# Mutating a minibinder against a bacterial CBS domain-containing protein

Target sequence: MEIGEIVELVMEREVPTVSEACSLEAVMNTMHSFQHSRLVYVVNEKKELTGTISLDMLVRHILPHKFEPRIHPRRLLGMVTHETARDIMLKKPVTATEDEDVELVLKRMIDANVKEIAILNSKRKVITDLTMLDLLKSLPDL

Starting minibinder: DRRERIDILRRYFRRVISDAEFRRLIRSLARGEYGGEAERVRRRLDRLRAAGRLSDREVRFFKFYILYLYDLLN

Computed backbone of the complex, before any changes:
């Protein structure tokens, strides 16, 4: 079974993407707008995938390590200041293509300890993402 | 650490809910509930925005932090 067959079986969902140059507030807004997403995909000017940002990574950069009584919640983004998506993203995210074998992609995800994987076309653009559960549901003996 | 992050958020949430309300929110989220108490807090944020007590940006932050708390506890 190939990844492309699973892509056709899953419900179409919007894939949350941001440009490398966008602010962390914009990443937060994108992540919140896609209520099902805990991961945002970072793309370059050609819309090619260059990285990922998780909810935990984003909050670690926004939320101060220690409570400051004088800091209003609005000012939390002021403390994040000048960082962009590129500055905080995980580079070289684990990916797959539609013509790859599901079991081999599952092993790749397990070995890399990732729960979600971006599916790329031949132009390195994100077509969709899949969870480990999406792949496991496709296997007949489970 | 997770407990420290929850305590930081509790102190920020004091602007919109009491400590008792925050504890109820946390217990509800920890049970895997995203409605109930969380929905009550989201509605309160919307009311505070409508009353001019919170900006749109502030409401987005508080709602985002409810999502983060849910993920952190599950």
């Amino acid at each position: 079974m190939e990844i492309g067959e699973i892509v056709e079986l899953v419900m179409e969902r919007e894939v949350p993407t941001v440009s490398e140059a966008c602010s962390l507030e914009a990443v937060m807004n994108t992540m919140h707008s896609f209520q099902h997403s805990r991961l945002v995909y970072v793309v370059n000017e050609k819309k090619e995938l260059t990285g990922t940002i998780s909810l935990d990574m984003l909050v670690r950069h926004i939320l101060p390590h220690k409570f400051e009584p004088r800091i209003h919640p609005r000012r939390l983004l002021g403390m994040v200041t000048h960082e962009t998506a590129r500055d905080i993203m995980l580079k070289k995210p684990v990916t797959a293509t539609e013509d790859e074998d599901v079991e081999l992609v599952l092993k790749r995800m397990i070995d890399a300890n990732v729960k979600e994987i971006a599916i790329l076309n031949s132009k390195r653009k994100v077509i969709t993402d899949l969870t480990m559960l999406d792949l496991l549901k496709s296997l007949p003996d489970l | 650490d997770r407990r420290e992050r929850i305590d930081i958020l509790r102190r920020y949430f004091r602007r919109v809910i009491s400590d008792a309300e925050f504890r109820r929110l946390i217990r509800s989220l920890a049970r895997g509930e995203y409605g109930g108490e969380a929905e009550r807090v989201r509605r309160r944020l919307d009311r505070l925005r409508a009353a001019g007590r919170l900006s749109d940006r502030e409401v987005r932050f508080f709602k985002f932090y409810i999502l983060y708390l849910y993920d952190l506890l599950n």

The site on this bacterial CBS domain-containing protein is largely hydrophobic. Target helices supply M28, M31, L55, V59 and L76, loops add L63, F67 and P73, and the charged E25, R38 and R60 lie nearby. The binder meets this surface with helices 1 and 4.

Every structure and binding effect here is a computed prediction, and none has been measured. Each variant is built on, and compared with, the best design so far: the working design.

## R47→E + F61→R

Binder R47, in helix 3, has no lasting target contact, while F61, in helix 4, rests on target M28 and L77. Predicted affinity falls, and the variant cannot be placed reliably. A charge against that hydrophobic patch is the likely problem, although R47→E may contribute.

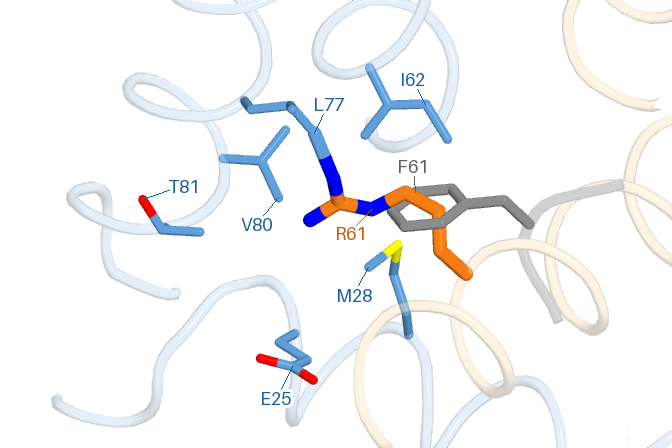
F61→R near target M28, I62 and L77, with the old side chain gray, the new one orange and target residues blue. Dashes in these pictures mark polar contacts in a single prediction; the text goes by what most predictions agree on, which may be fewer bonds.

## E58→N + D71→I

In binder helix 4, E58 lies against target R74, and D71 touches target L55 and forms a salt bridge with R38. The pair lowers predicted affinity and leaves the binding geometry uncertain. Removing two acids beside target arginines plausibly costs electrostatic attraction.

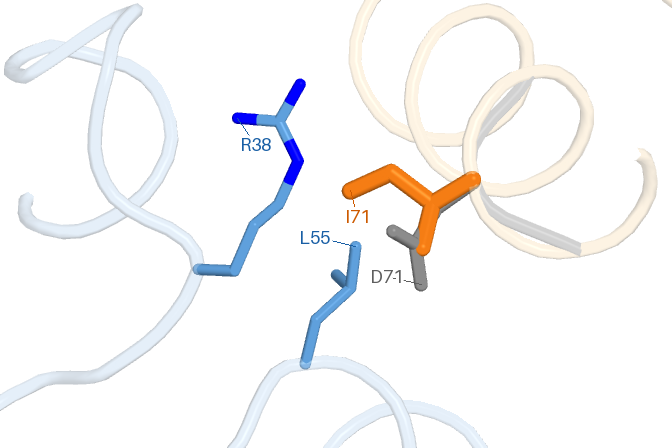
D71→I, laid onto the earlier design's pose, beside target R38 and L55.

## F64→L + Y70→H

Binder F64 sits among target M28, M31, L55, L58 and V59. Further along helix 4, Y70 only grazes target R38. Predicted affinity rises.

L64 keeps M28 and L55, and H70 still just brushes R38. Binder Y65 gains target V59, and binder L67 and Y68 reach L55, which D71 leaves. The smaller leucine may let its neighbors settle closer, though neither mutation is tested alone. Both enter the working design.

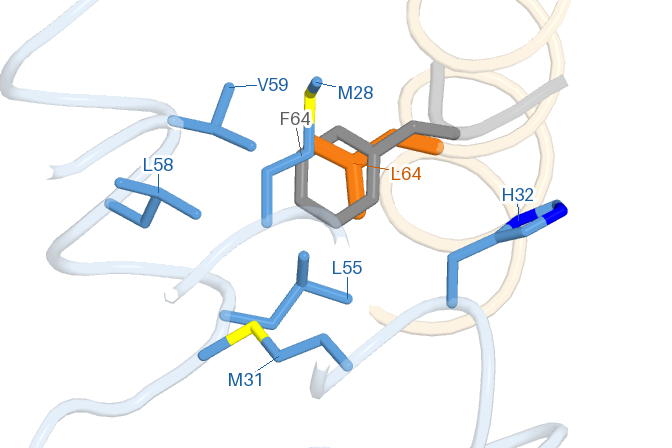
F64→L among target M28, M31, H32, L55, L58 and V59.

## R11→Y + D71→E

R11, in binder helix 1, leans on target F67, and D71 pairs with target R38. Here predicted affinity drops.

Y11 touches F67 and adds target P73, but binder Y12 loses F67, so the new ring may simply displace its neighbor. E71 keeps the salt bridge, and the contacts reveal no cost from its extra length.

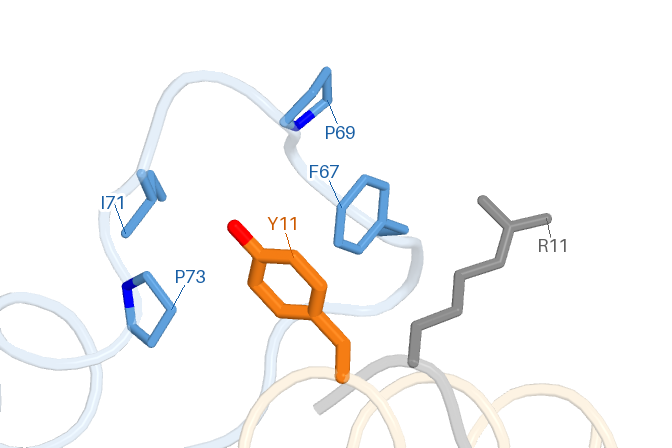
R11→Y beside target F67, P69, I71 and P73.

## F61→R + H70→Y

In the working design, binder F61 contacts target M28, I62, P73, L76 and L77, while H70 hardly reaches R38. Predicted affinity falls steeply, with no dependable bound structure. Both variants carrying R61 lose ground, which suggests that this patch cannot compensate a charge, although restoring Y70 could also matter.

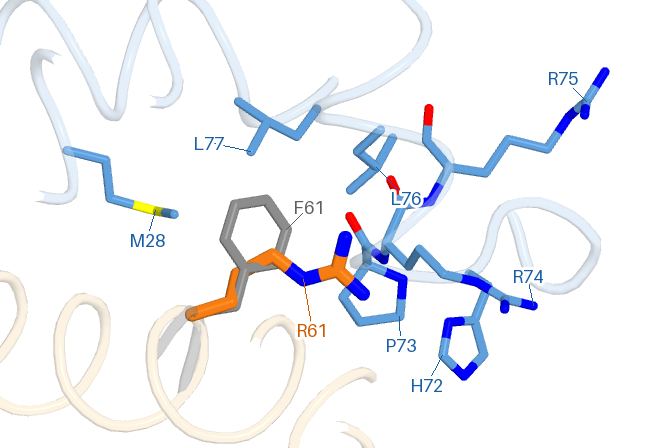
F61→R, overlaid on the earlier design's pose, near target M28, P73, L76 and L77.

## R11→F + R60→H

Binder R11 rests on target F67. Binder R60, in helix 4, forms a salt bridge with target E25, hydrogen-bonds to N29 and touches H32. A large fall in predicted affinity follows, and the complex is unresolved. Histidine probably cannot reproduce those polar contacts, and a ring at position 11 may again crowd binder Y12.

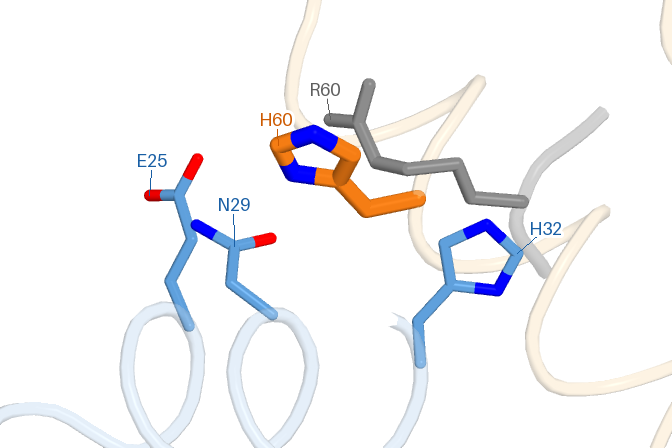
R60→H beside target E25, N29 and H32.

## I8→N + L64→I

Binder I8, in helix 1, nestles against target L63, H65, K66 and F67, and L64 contacts target M28 and L55. Predicted affinity drops sharply, and no convincing arrangement emerges. Asparagine gives up nonpolar surface, while isoleucine branches nearer the backbone than leucine and may fit differently. Either could be responsible.

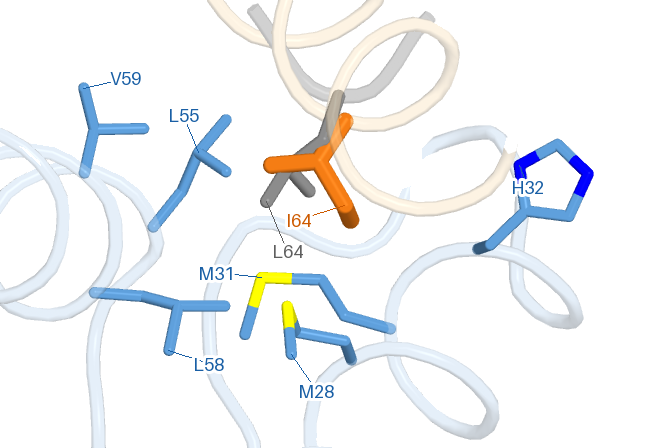
L64→I among target M28, M31, L55 and V59.

## R5→K + R57→H

R5, in binder helix 1, sits near the like charge of target R60. R57, in helix 4, forms a salt bridge with target E25 and touches L77. This variant has much lower predicted affinity and no trustworthy placement. Lysine retains the possible repulsion, and histidine may lose the salt bridge without supplying good packing instead.

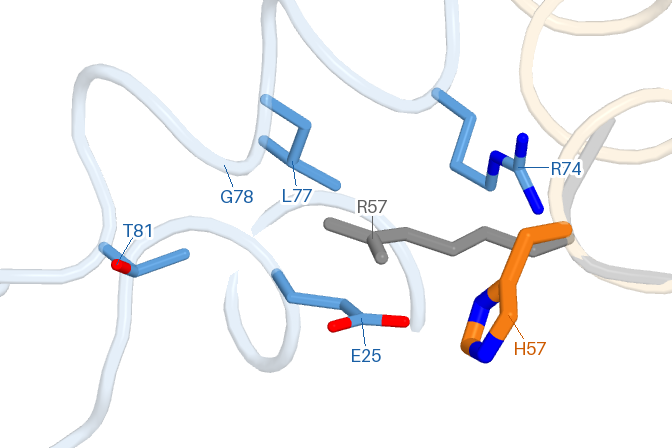
R57→H, superimposed on the earlier design's pose, near target E25, R74 and L77.

## D1→W + Y34→F

Both binder residues are in loops: D1 makes a salt bridge with target R60, and Y34 skims target H36. Predicted affinity declines, with the binder's position left in doubt. Tryptophan cannot replace the charge pair, which may account for the loss.

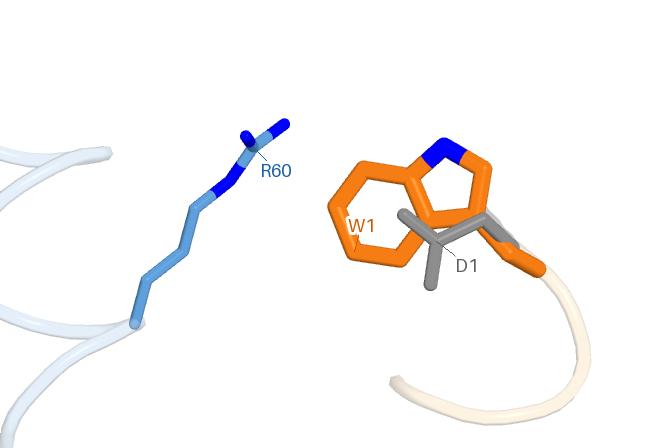
D1→W beside target R60.

## I8→E + E58→D

Binder I8 lies along the target loop at L63, H65, K66 and F67, whereas E58 now only brushes target H72 and R74. The result is lower predicted affinity and an unreliable bound model. Even with target K66 nearby, an acid seems a poor substitute for isoleucine's packing, though the shorter D58 may share the blame.

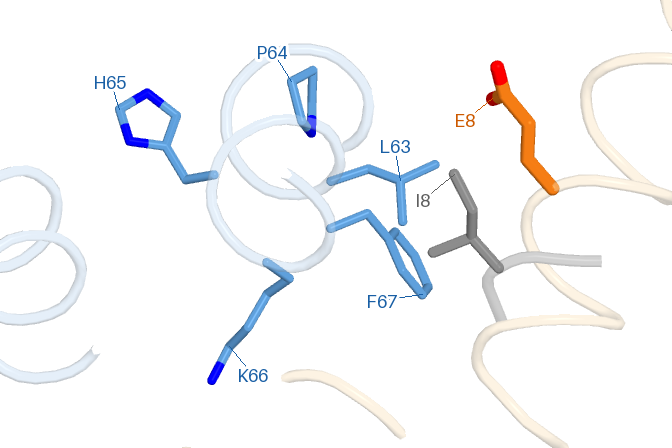
I8→E along target residues L63 through F67.

## R5→F + I8→F

Binder R5 faces target R60, and I8 fits against the loop at target L63 and H65 to F67. Predicted affinity plunges, and the model cannot settle on a complex. Two rings a helical turn apart may be too bulky here, so hydrophobicity alone does not appear sufficient.

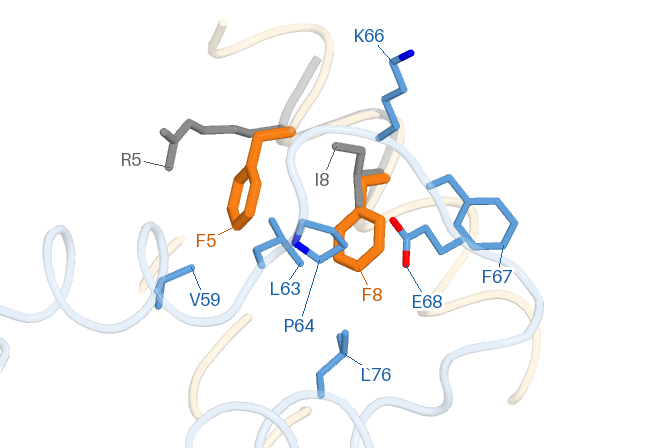
I8→F and R5→F, laid onto the earlier design's pose, near target V59, L63, K66 and F67.

## R60→V + F61→L

Binder R60 engages target E25, N29 and H32, and its neighbor F61 covers target M28, I62, P73, L76 and L77. Predicted affinity rises substantially.

V60 gives up the salt bridge and hydrogen bond and sits against M28 and H32. L61 retains M28 and P73, and binder L64 gains H32. Compact aliphatic side chains seem to fit around M28 well enough to outweigh the lost polar contacts. The credit belongs to the pair, and both are carried forward.

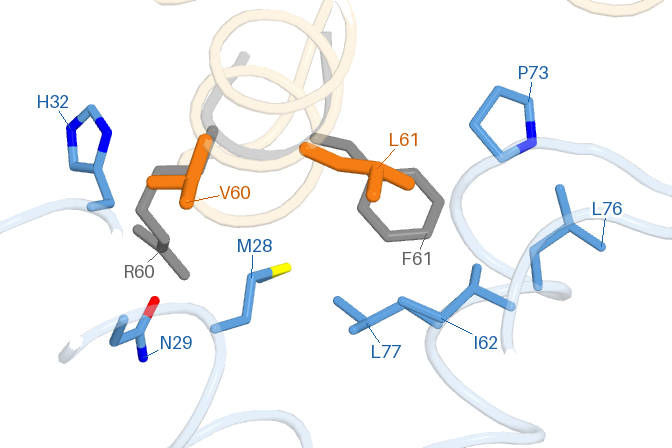
F61→L and R60→V near target M28, N29, H32, I62 and P73.

## Y34→F + V60→A

Binder Y34 now rests on target H36, and V60 on target M28 and H32. Predicted affinity falls a long way.

F34 shifts to target Q35, and A60 scarcely reaches M28 and N29. Binder L64 trades H32 for M31 and L58, while binder Y12 loses target P73 and Y65 loses V59. Alanine is probably too small to fill valine's space, but Y34→F appears in both this and an earlier losing variant, so it may also contribute.

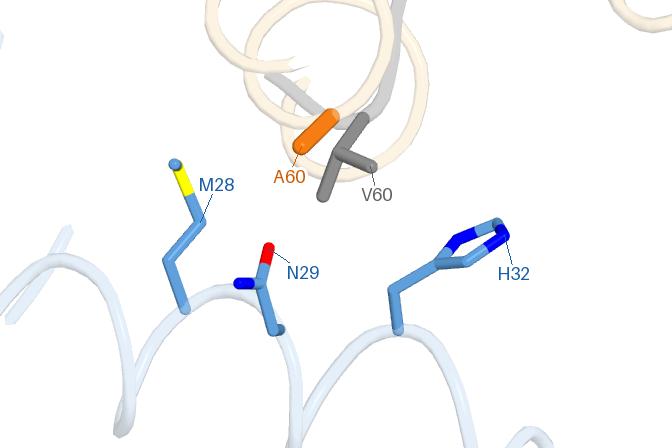
V60→A beside target M28, N29 and H32.

## F62→R + D71→L

In binder helix 4, F62 touches target P73 and D71 holds its salt bridge with R38. The loss in predicted affinity is large, and there is no credible docked structure to inspect. Leucine cannot pair with R38, and arginine may suit the nonpolar proline less well than a ring does.

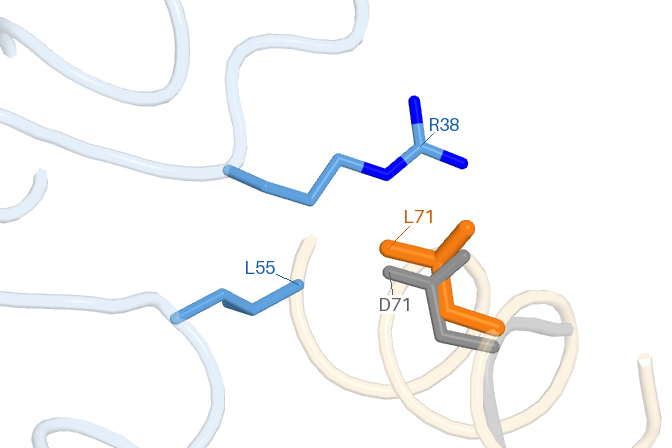
D71→L, overlaid on the earlier design's pose, next to target R38 and L55.

## R15→M + Y68→K

Binder R15, in helix 1, touches target P73. Y68, in helix 4, spans target L55, D56 and V59. Predicted affinity drops heavily.

M15 keeps P73 and adds R74, while K68 keeps L55 and V59 and forms a salt bridge with D56. Binder L61 gains target I62, but binder L64 loses L55 and Y65 loses V59. The tyrosine ring may support surrounding packing that a charge pair cannot replace, although M15's effect is not separated out.

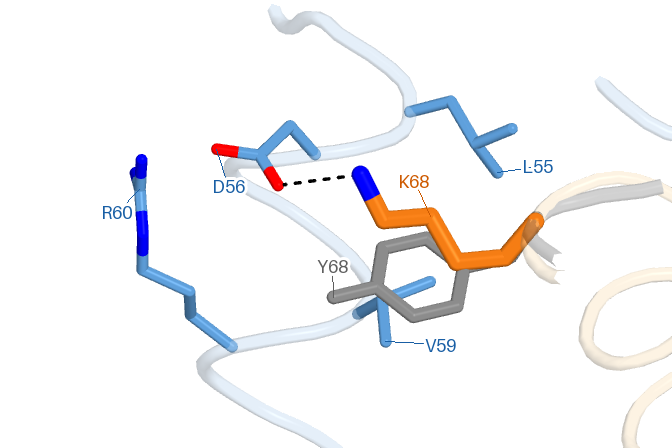
Y68→K beside target L55, D56, V59 and R60.

## R57→V + Y65→A

Binder R57 pairs with target E25 and touches L77, and Y65, also in helix 4, lies on target V59 and L63. Predicted affinity goes up.

V57 contacts E25, M28 and V80, while A65 has no persistent target contact. Binder L61 gains target I62 and L76, and binder L64 gains M31. In helix 1, I8 loses target L63 and K66, and R11 loses F67. Trimming both side chains may let helix 4 seat more closely, with valine supplying packing that histidine presumably could not. Both mutations are kept.

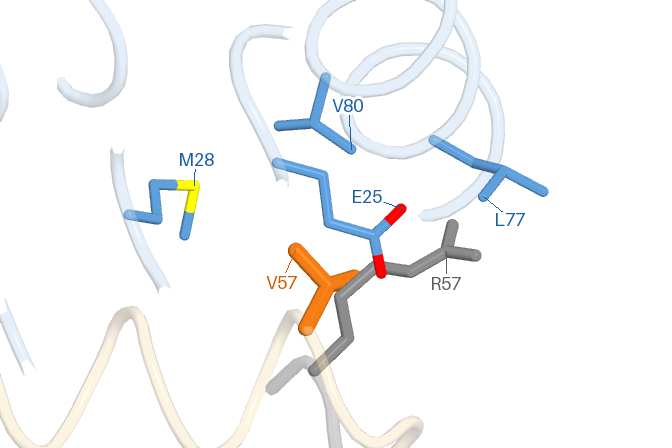
R57→V among target E25, M28, L77 and V80.

## The resulting design

The best design overall carries R57→V + R60→V + F61→L + F64→L + Y65→A + Y70→H, all in helix 4. Its interface is confidently modelled, and its predicted affinity is far above the starting design's.

Final sequence: DRRERIDILRRYFRRVISDAEFRRLIRSLARGEYGGEAERVRRRLDRLRAAGRLSDVEVVLFKLAILYLHDLLN

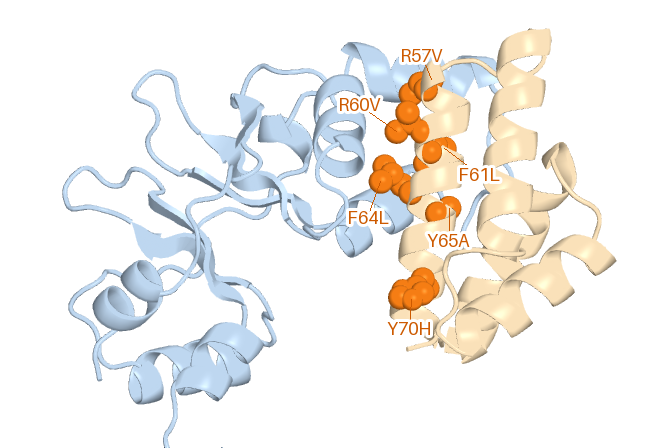
The whole final complex, with the target pale blue, the binder pale orange and side chains that differ from the start as orange spheres.

## What this target wants from a binder

The predictions favor compact aliphatic side chains around target M28: valine at binder positions 57 and 60, and leucine at 61 and 64. These appear preferable to the original arginines and rings, even at the cost of salt bridges to target E25. Alanine is accommodated at 65, but looks too small at 60.

Further along helix 4, the favored design has L67 and Y68 against target L55, and D71 paired with target R38. In helix 1 it keeps I8 against target H65, with L9 and Y12 on target L63.

Since every mutation is tested with a partner, the cautions are inferences. The predictions argue against arginine at binder 61 or 62, histidine at 57 or 60, isoleucine at 64, lysine at 68 and rings at 11. They also discourage polar or aromatic replacements for I8, and replacing D71, even with glutamate.